# Fitting an antibody to the charged face of an ArsR-type protein

This site on a bacterial HTH arsR-type domain-containing protein poses a mixed chemical problem. Acidic side chains line its helices, while its strands set aliphatic residues beside arginine and lysine. An antibody Fv must cover the nonpolar surface while accommodating both kinds of charge. All structures and binding effects here are predicted by computation rather than measured.

Target: MTIEQLAASDEQRVRIFKALADPTRLQIIRTLKGSRTELNCGEIGERCEASKSNASYHFRTLREAGLILVRKEAQTKYIQLHYETFDTYLPGFLDSL

Starting Fv: VH: QVQLQQSGPRLVRPSQTLSLTCAISGDLSNLRYYYWSWIRQSPSRGLEWLGRTLLYYSDYNDYAVSVKSRITVNPDTSRNQFTLQLNSVTPEDTALYYCARMRLYNPYRSPEYFDYWGQGTLVTVSS VL: QSALTQPASVSGSPGQSITISCTGTSSDVGRLKYVNWYQQHPDKAPKVLLYEVKKRPSGVSSRFSGSKSGNTASLTISGLQAEDQADYHCSSTIRILLIVFGGGTKLTVL

Numbering is sequential along each chain. Each variant is compared with its parent, the best design so far.

## Light-chain Arg95→Phe and Leu97→Gln

Light-chain Arg95→Phe with Leu97→Gln leaves predicted binding about the same. Phenylalanine reaches target Met1, where arginine had no lasting partner. Glutamine keeps leucine's contact with target Glu84 and adds Thr88. The extra contacts bring no evident benefit, and the parent stays.

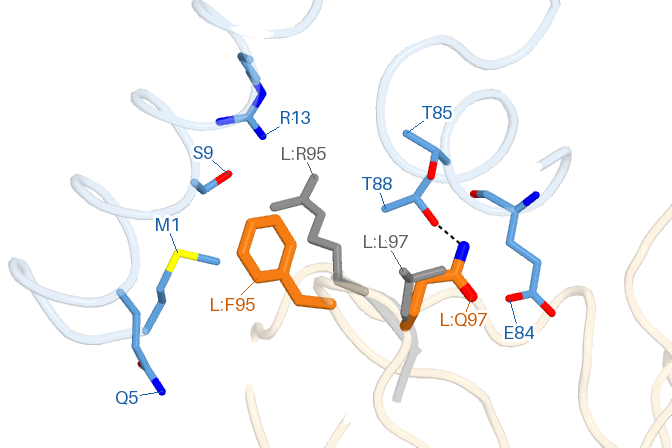
Light-chain Arg95→Phe and Leu97→Gln near target Met1, Glu84 and Thr88, with old side chains gray, new ones orange and target residues blue. Each close-up shows one of several predicted models, with close polar atoms joined by dashes; the text goes by what most predictions agree on, which may be fewer bonds.

## Heavy-chain Asn30→Lys and light-chain Leu97→Thr

Heavy-chain Asn30→Lys plus light-chain Leu97→Thr gives a far poorer predicted binder. In the parent, the asparagine makes no steady contact and the leucine rests against target Glu84. The variant cannot be placed reliably, so contacts do not explain the loss.

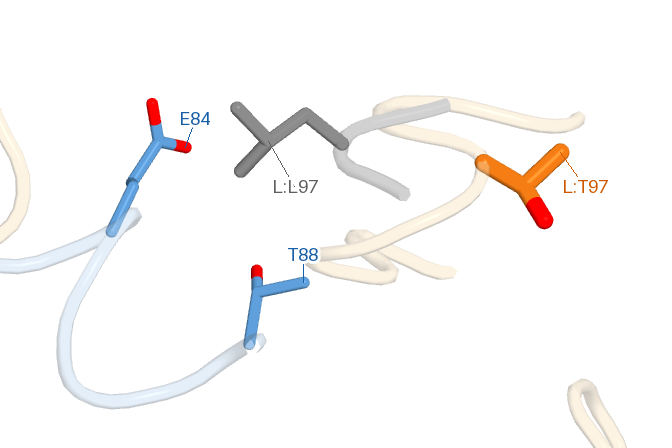
Light-chain Leu97→Thr, overlaid on the parent's pose, beside target Glu84 and Thr88.

## Heavy-chain Leu54→Ile and Tyr56→Asn

With heavy-chain Leu54→Ile and Tyr56→Asn, the modelled interaction gets much weaker. In the parent's CDR-H2, leucine lies against target Leu69 and tyrosine grazes Arg71. Altered branching or the missing ring could spoil the fit to these strands, but the new geometry is uncertain.

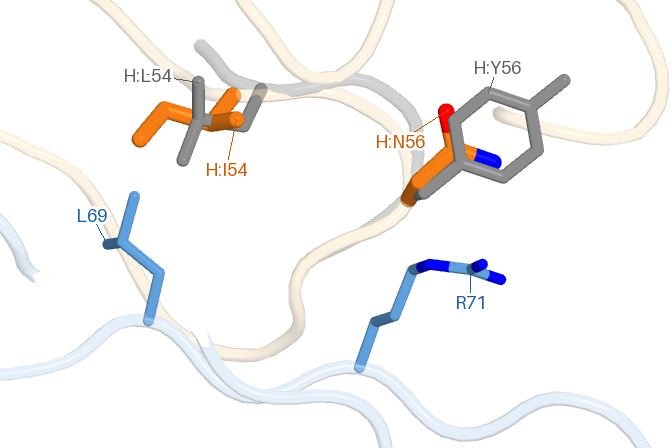
Heavy-chain Leu54→Ile and Tyr56→Asn with target Leu69 and Arg71.

## Heavy-chain Tyr33→Arg and Arg52→Asn

The variant carrying heavy-chain Tyr33→Arg and Arg52→Asn is expected to be a much weaker binder. It gives up a ring against target Gln80 and a salt bridge to Glu84, and no convincing binding mode emerges. Either loss could be responsible.

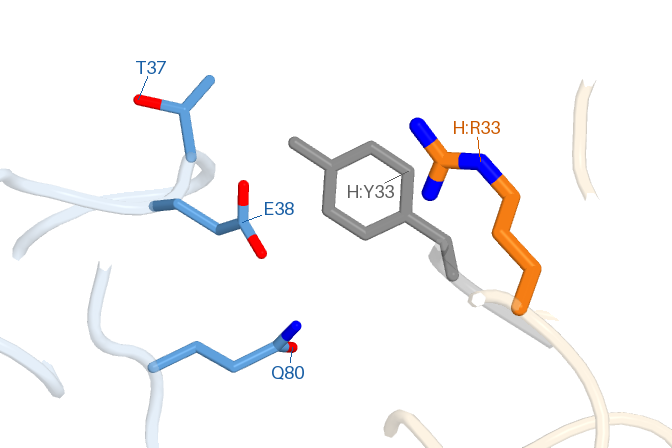
Heavy-chain Tyr33→Arg near target Glu38 and Gln80.

## Heavy-chain Tyr60→Asp and Tyr108→Ile

Heavy-chain Tyr60→Asp and Tyr108→Ile sharply weaken the modelled interaction. The first tyrosine contacts target Arg63 and Leu69, hydrogen-bonding to Arg63 and the Ile68 backbone. The second meets target Tyr83 and hydrogen-bonds to Asp95. The variant's placement is unresolved, but neither replacement offers that combination of ring and hydroxyl.

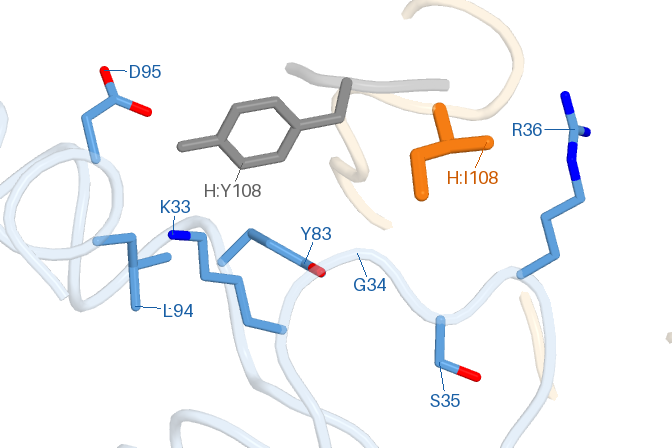
Heavy-chain Tyr108→Ile near target Arg36, Tyr83 and Asp95.

## Heavy-chain Asn106→Trp

Heavy-chain Asn106→Trp alone makes a poorer predicted binder. This CDR-H3 asparagine sits against target Tyr83. An indole may be too bulky there or may reshape the loop, though no dependable model of the complex is available to say which.

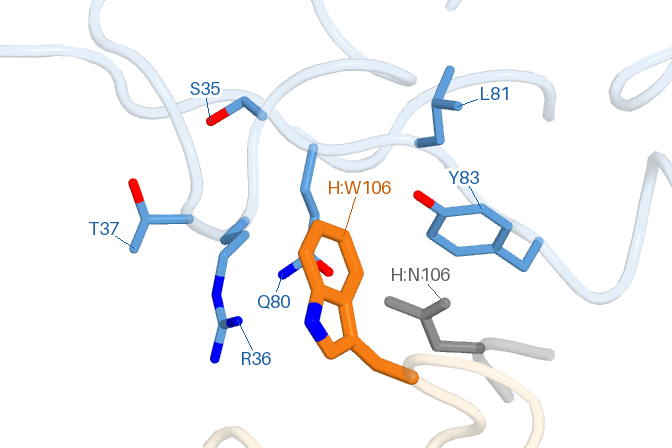
Heavy-chain Asn106→Trp beside target Arg36, Gln80 and Tyr83.

## Heavy-chain Arg52→Ser and Tyr108→Arg

Combining heavy-chain Arg52→Ser and Tyr108→Arg yields a far poorer predicted binder. Serine cannot reproduce the salt bridge to target Glu84, and arginine replaces the tyrosine that engages target Tyr83 and Asp95. The new contacts are unknown, but preserving net charge is evidently not enough.

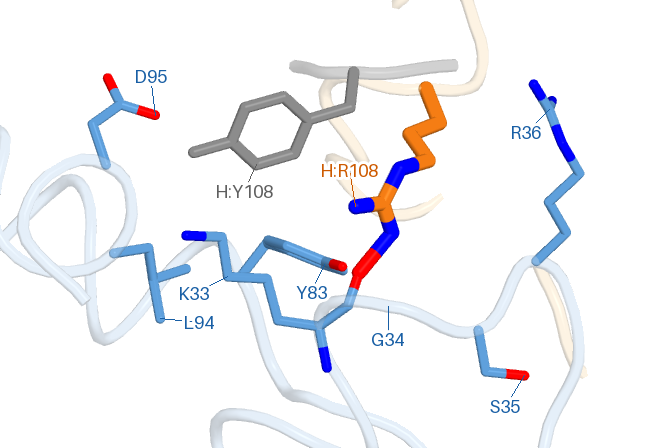
Heavy-chain Tyr108→Arg with target Arg36, Tyr83 and Asp95.

## Light-chain Ile99→Tyr

With light-chain Ile99→Tyr, the modelled interaction gets stronger, and this variant becomes the parent. The CDR-L3 isoleucine had no regular contact, whereas tyrosine just reaches target Glu84. A longer, polar-tipped side chain plausibly suits that acid, although so light a touch is an incomplete explanation. Elsewhere, heavy-chain Arg32 stops packing against target Arg71.

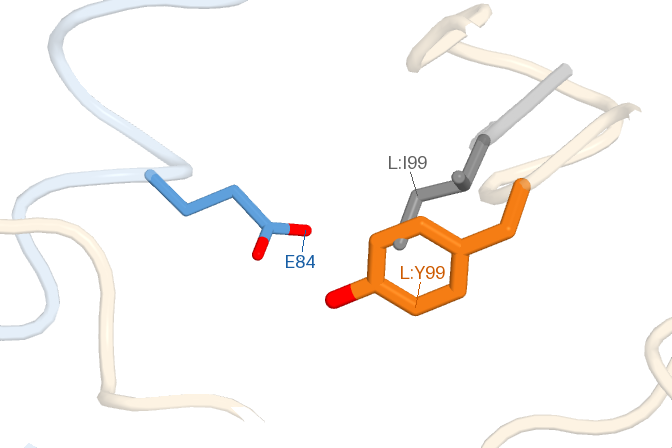
Light-chain Ile99→Tyr beside target Glu84.

## Heavy-chain Arg52→Tyr

Heavy-chain Arg52→Tyr is expected to give a much weaker binder. It removes the salt bridge to target Glu84 and leaves the complex ill-defined. This edit isolates the position and agrees with the asparagine and serine variants, suggesting that positive charge matters here.

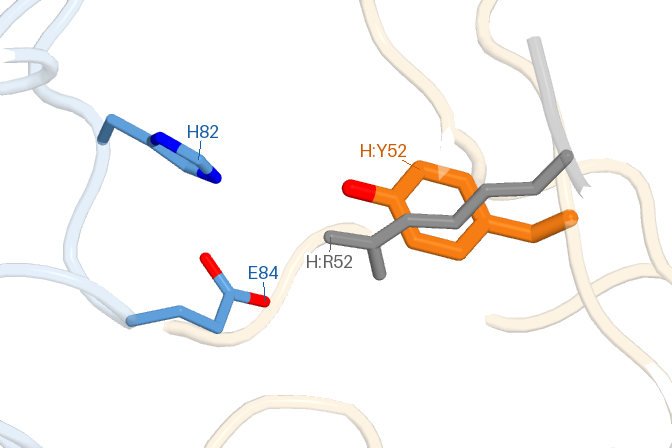
Heavy-chain Arg52→Tyr near target His82 and Glu84.

## Heavy-chain Glu112→Leu

Predicted binding is essentially unchanged by heavy-chain Glu112→Leu. A negative charge near target Glu84 disappears, but leucine finds no partner, and heavy-chain Tyr108 loses its packing with target Tyr83. These effects may cancel, and the edit is not kept.

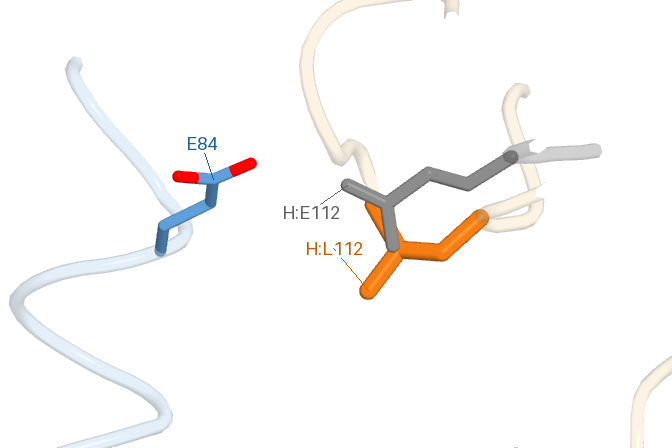
Heavy-chain Glu112→Leu with target Glu84.

## Heavy-chain Tyr33→Asp and light-chain Ile96→Asp

After heavy-chain Tyr33→Asp and light-chain Ile96→Asp, the modelled interaction holds about level, so the parent stays. The heavy-chain position loses contact with target Gln80 and a hydrogen bond to the Glu38 backbone. The light-chain position trades target Gln5 for hydrogen bonds to Ser9 and Tyr89. With other contacts also shifting, gains may offset losses, but this tyrosine appears replaceable here.

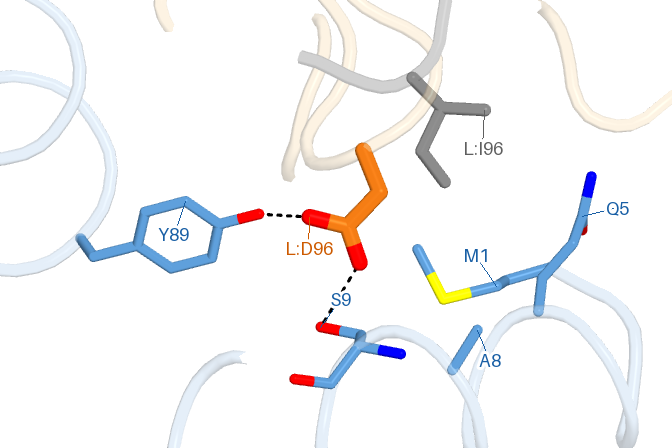
Light-chain Ile96→Asp near target Gln5, Ser9 and Tyr89.

## Heavy-chain Ser58→Val and light-chain Lys54→Asn

Heavy-chain Ser58→Val with light-chain Lys54→Asn makes a far better predicted binder, and both edits carry forward. Serine offered a backbone hydrogen bond to target Arg63. Valine nestles against target Arg63, Val70 and Lys72 and forms a backbone-to-backbone hydrogen bond with Val70. Heavy-chain Tyr35 gains a hydrogen bond to target Glu84, while heavy-chain Tyr57 loses one to target Glu38.

A β-branched residue favors extended backbone geometry, which plausibly suits pairing with a strand. The light-chain position has no steady contact before or after, but its contribution cannot be separated.

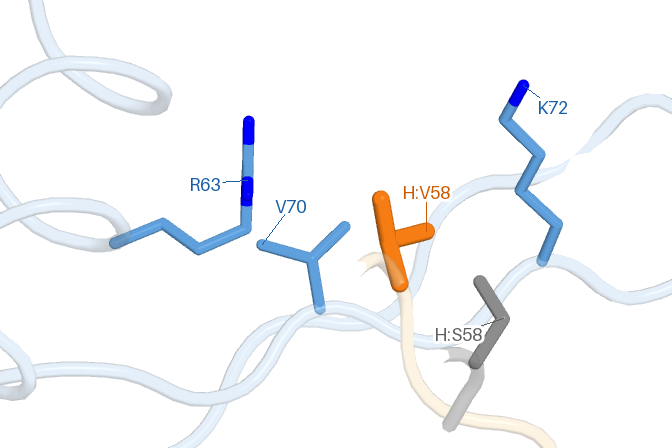
Heavy-chain Ser58→Val with target Arg63, Val70 and Lys72.

## Heavy-chain Arg52→Lys and Val58→Ile

Heavy-chain Arg52→Lys and Val58→Ile strengthen the modelled interaction, giving the next parent. Lysine preserves the salt bridge to target Glu84, consistent with a need for charge rather than arginine specifically. Isoleucine retains the packing with target Arg63 and Val70 and the backbone bond, though not the Lys72 contact.

Light-chain Ile96 and Leu98 now reach target Tyr89 and Glu84, respectively, while heavy-chain Tyr35 loses its hydrogen bond to that glutamate. The gain may reflect this broader resettling and cannot be assigned to either edit alone.

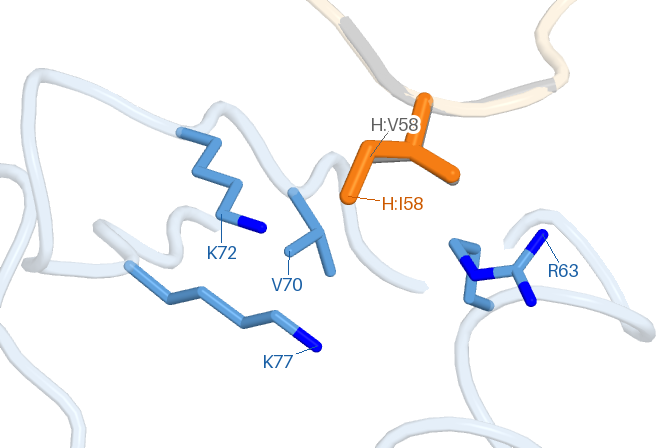
Heavy-chain Val58→Ile near target Arg63, Val70 and Lys72.

## Heavy-chain Tyr35→Ser and light-chain Leu98→Phe

The variant with heavy-chain Tyr35→Ser and light-chain Leu98→Phe is a poorer predicted binder. Serine makes neither tyrosine's hydrogen bond to target His82 nor its contact with Glu84. Phenylalanine touches that glutamate as leucine did, but neighboring light-chain Tyr99 loses the hydrogen bond it makes there in the parent. Either edit could disturb this cluster.

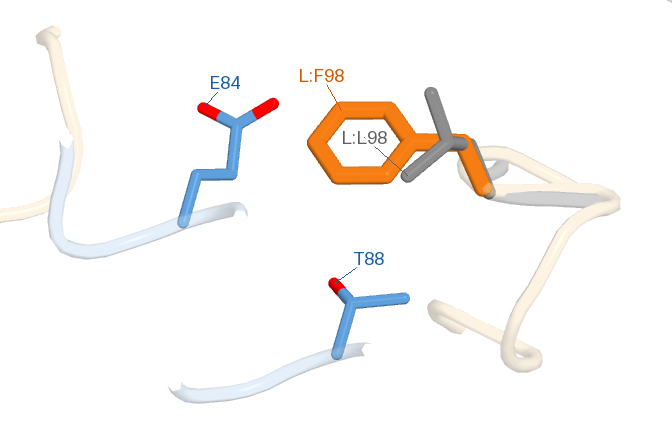
Light-chain Leu98→Phe beside target Glu84 and Thr88.

## Heavy-chain Arg32→Tyr and Ile58→Ser

With heavy-chain Arg32→Tyr and Ile58→Ser, the Fv is expected to be a far weaker binder. Tyrosine lies against target Glu38 and Arg71, removing a like charge near Arg71 but sacrificing the salt bridge to Glu38. Serine loses isoleucine's hold on target Arg63 and Val70, including the backbone bond. This fits a preference for a branched nonpolar residue, although the lost salt bridge may also contribute.

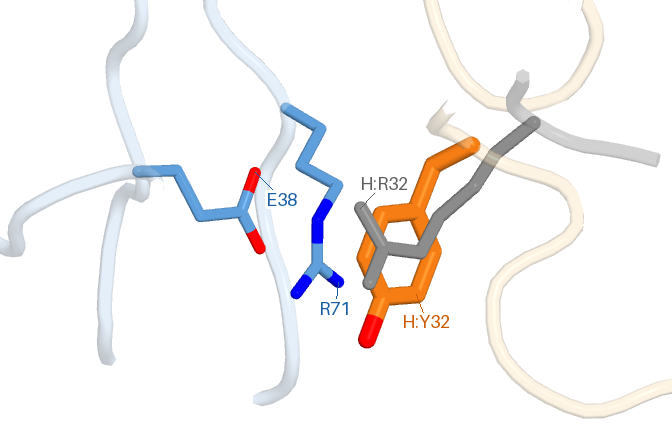
Heavy-chain Arg32→Tyr with target Glu38 and Arg71.

## The design with heavy-chain Arg52→Lys and Ser58→Ile, light-chain Lys54→Asn and Ile99→Tyr

The best design overall carries these four changes and is a far better predicted binder than the starting Fv, with a confidently modelled interface.

Final Fv: VH: QVQLQQSGPRLVRPSQTLSLTCAISGDLSNLRYYYWSWIRQSPSRGLEWLGKTLLYYIDYNDYAVSVKSRITVNPDTSRNQFTLQLNSVTPEDTALYYCARMRLYNPYRSPEYFDYWGQGTLVTVSS VL: QSALTQPASVSGSPGQSITISCTGTSSDVGRLKYVNWYQQHPDKAPKVLLYEVNKRPSGVSSRFSGSKSGNTASLTISGLQAEDQADYHCSSTIRILLYVFGGGTKLTVL

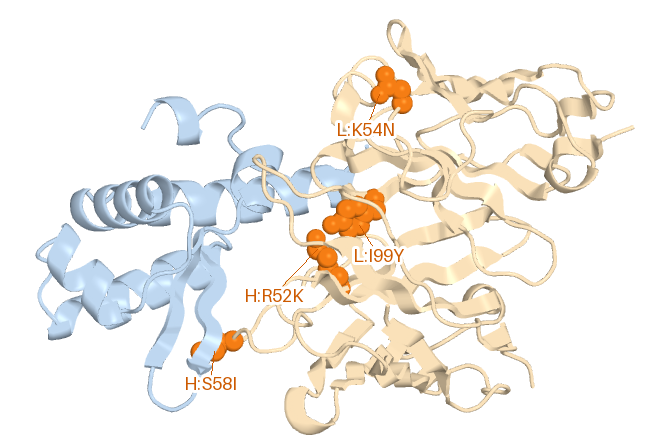
The whole final complex, with the target pale blue, the binder pale orange and side chains that differ from the start as orange spheres.

## What this target wants

The predictions favor a positive side chain at heavy-chain position 52, paired with target Glu84. Light-chain Tyr99 hydrogen-bonds to the same acid, and heavy-chain Tyr35 lies against it while bonding to target His82. Along the strands, the favored designs have valine or isoleucine at heavy-chain position 58, backbone-paired with target Val70, while heavy-chain Leu54, Tyr57 and Tyr60 cover target Leu69. Heavy-chain Tyr105, Pro107 and Tyr108 supply rings around target Tyr83. Further salt bridges join heavy-chain Arg32 and Asp59 to target Glu38 and Arg63, and light-chain Arg31 to target Asp87.

The models argue against a neutral residue at heavy-chain position 52 and tryptophan at 106. Less firmly, because the edits come in pairs, they discourage shrinking heavy-chain Tyr35 or Ile58 and replacing heavy-chain Arg32, Leu54, Tyr56, Tyr60 or Tyr108. Simply adding contacts near the target's N terminus brings no clear predicted gain.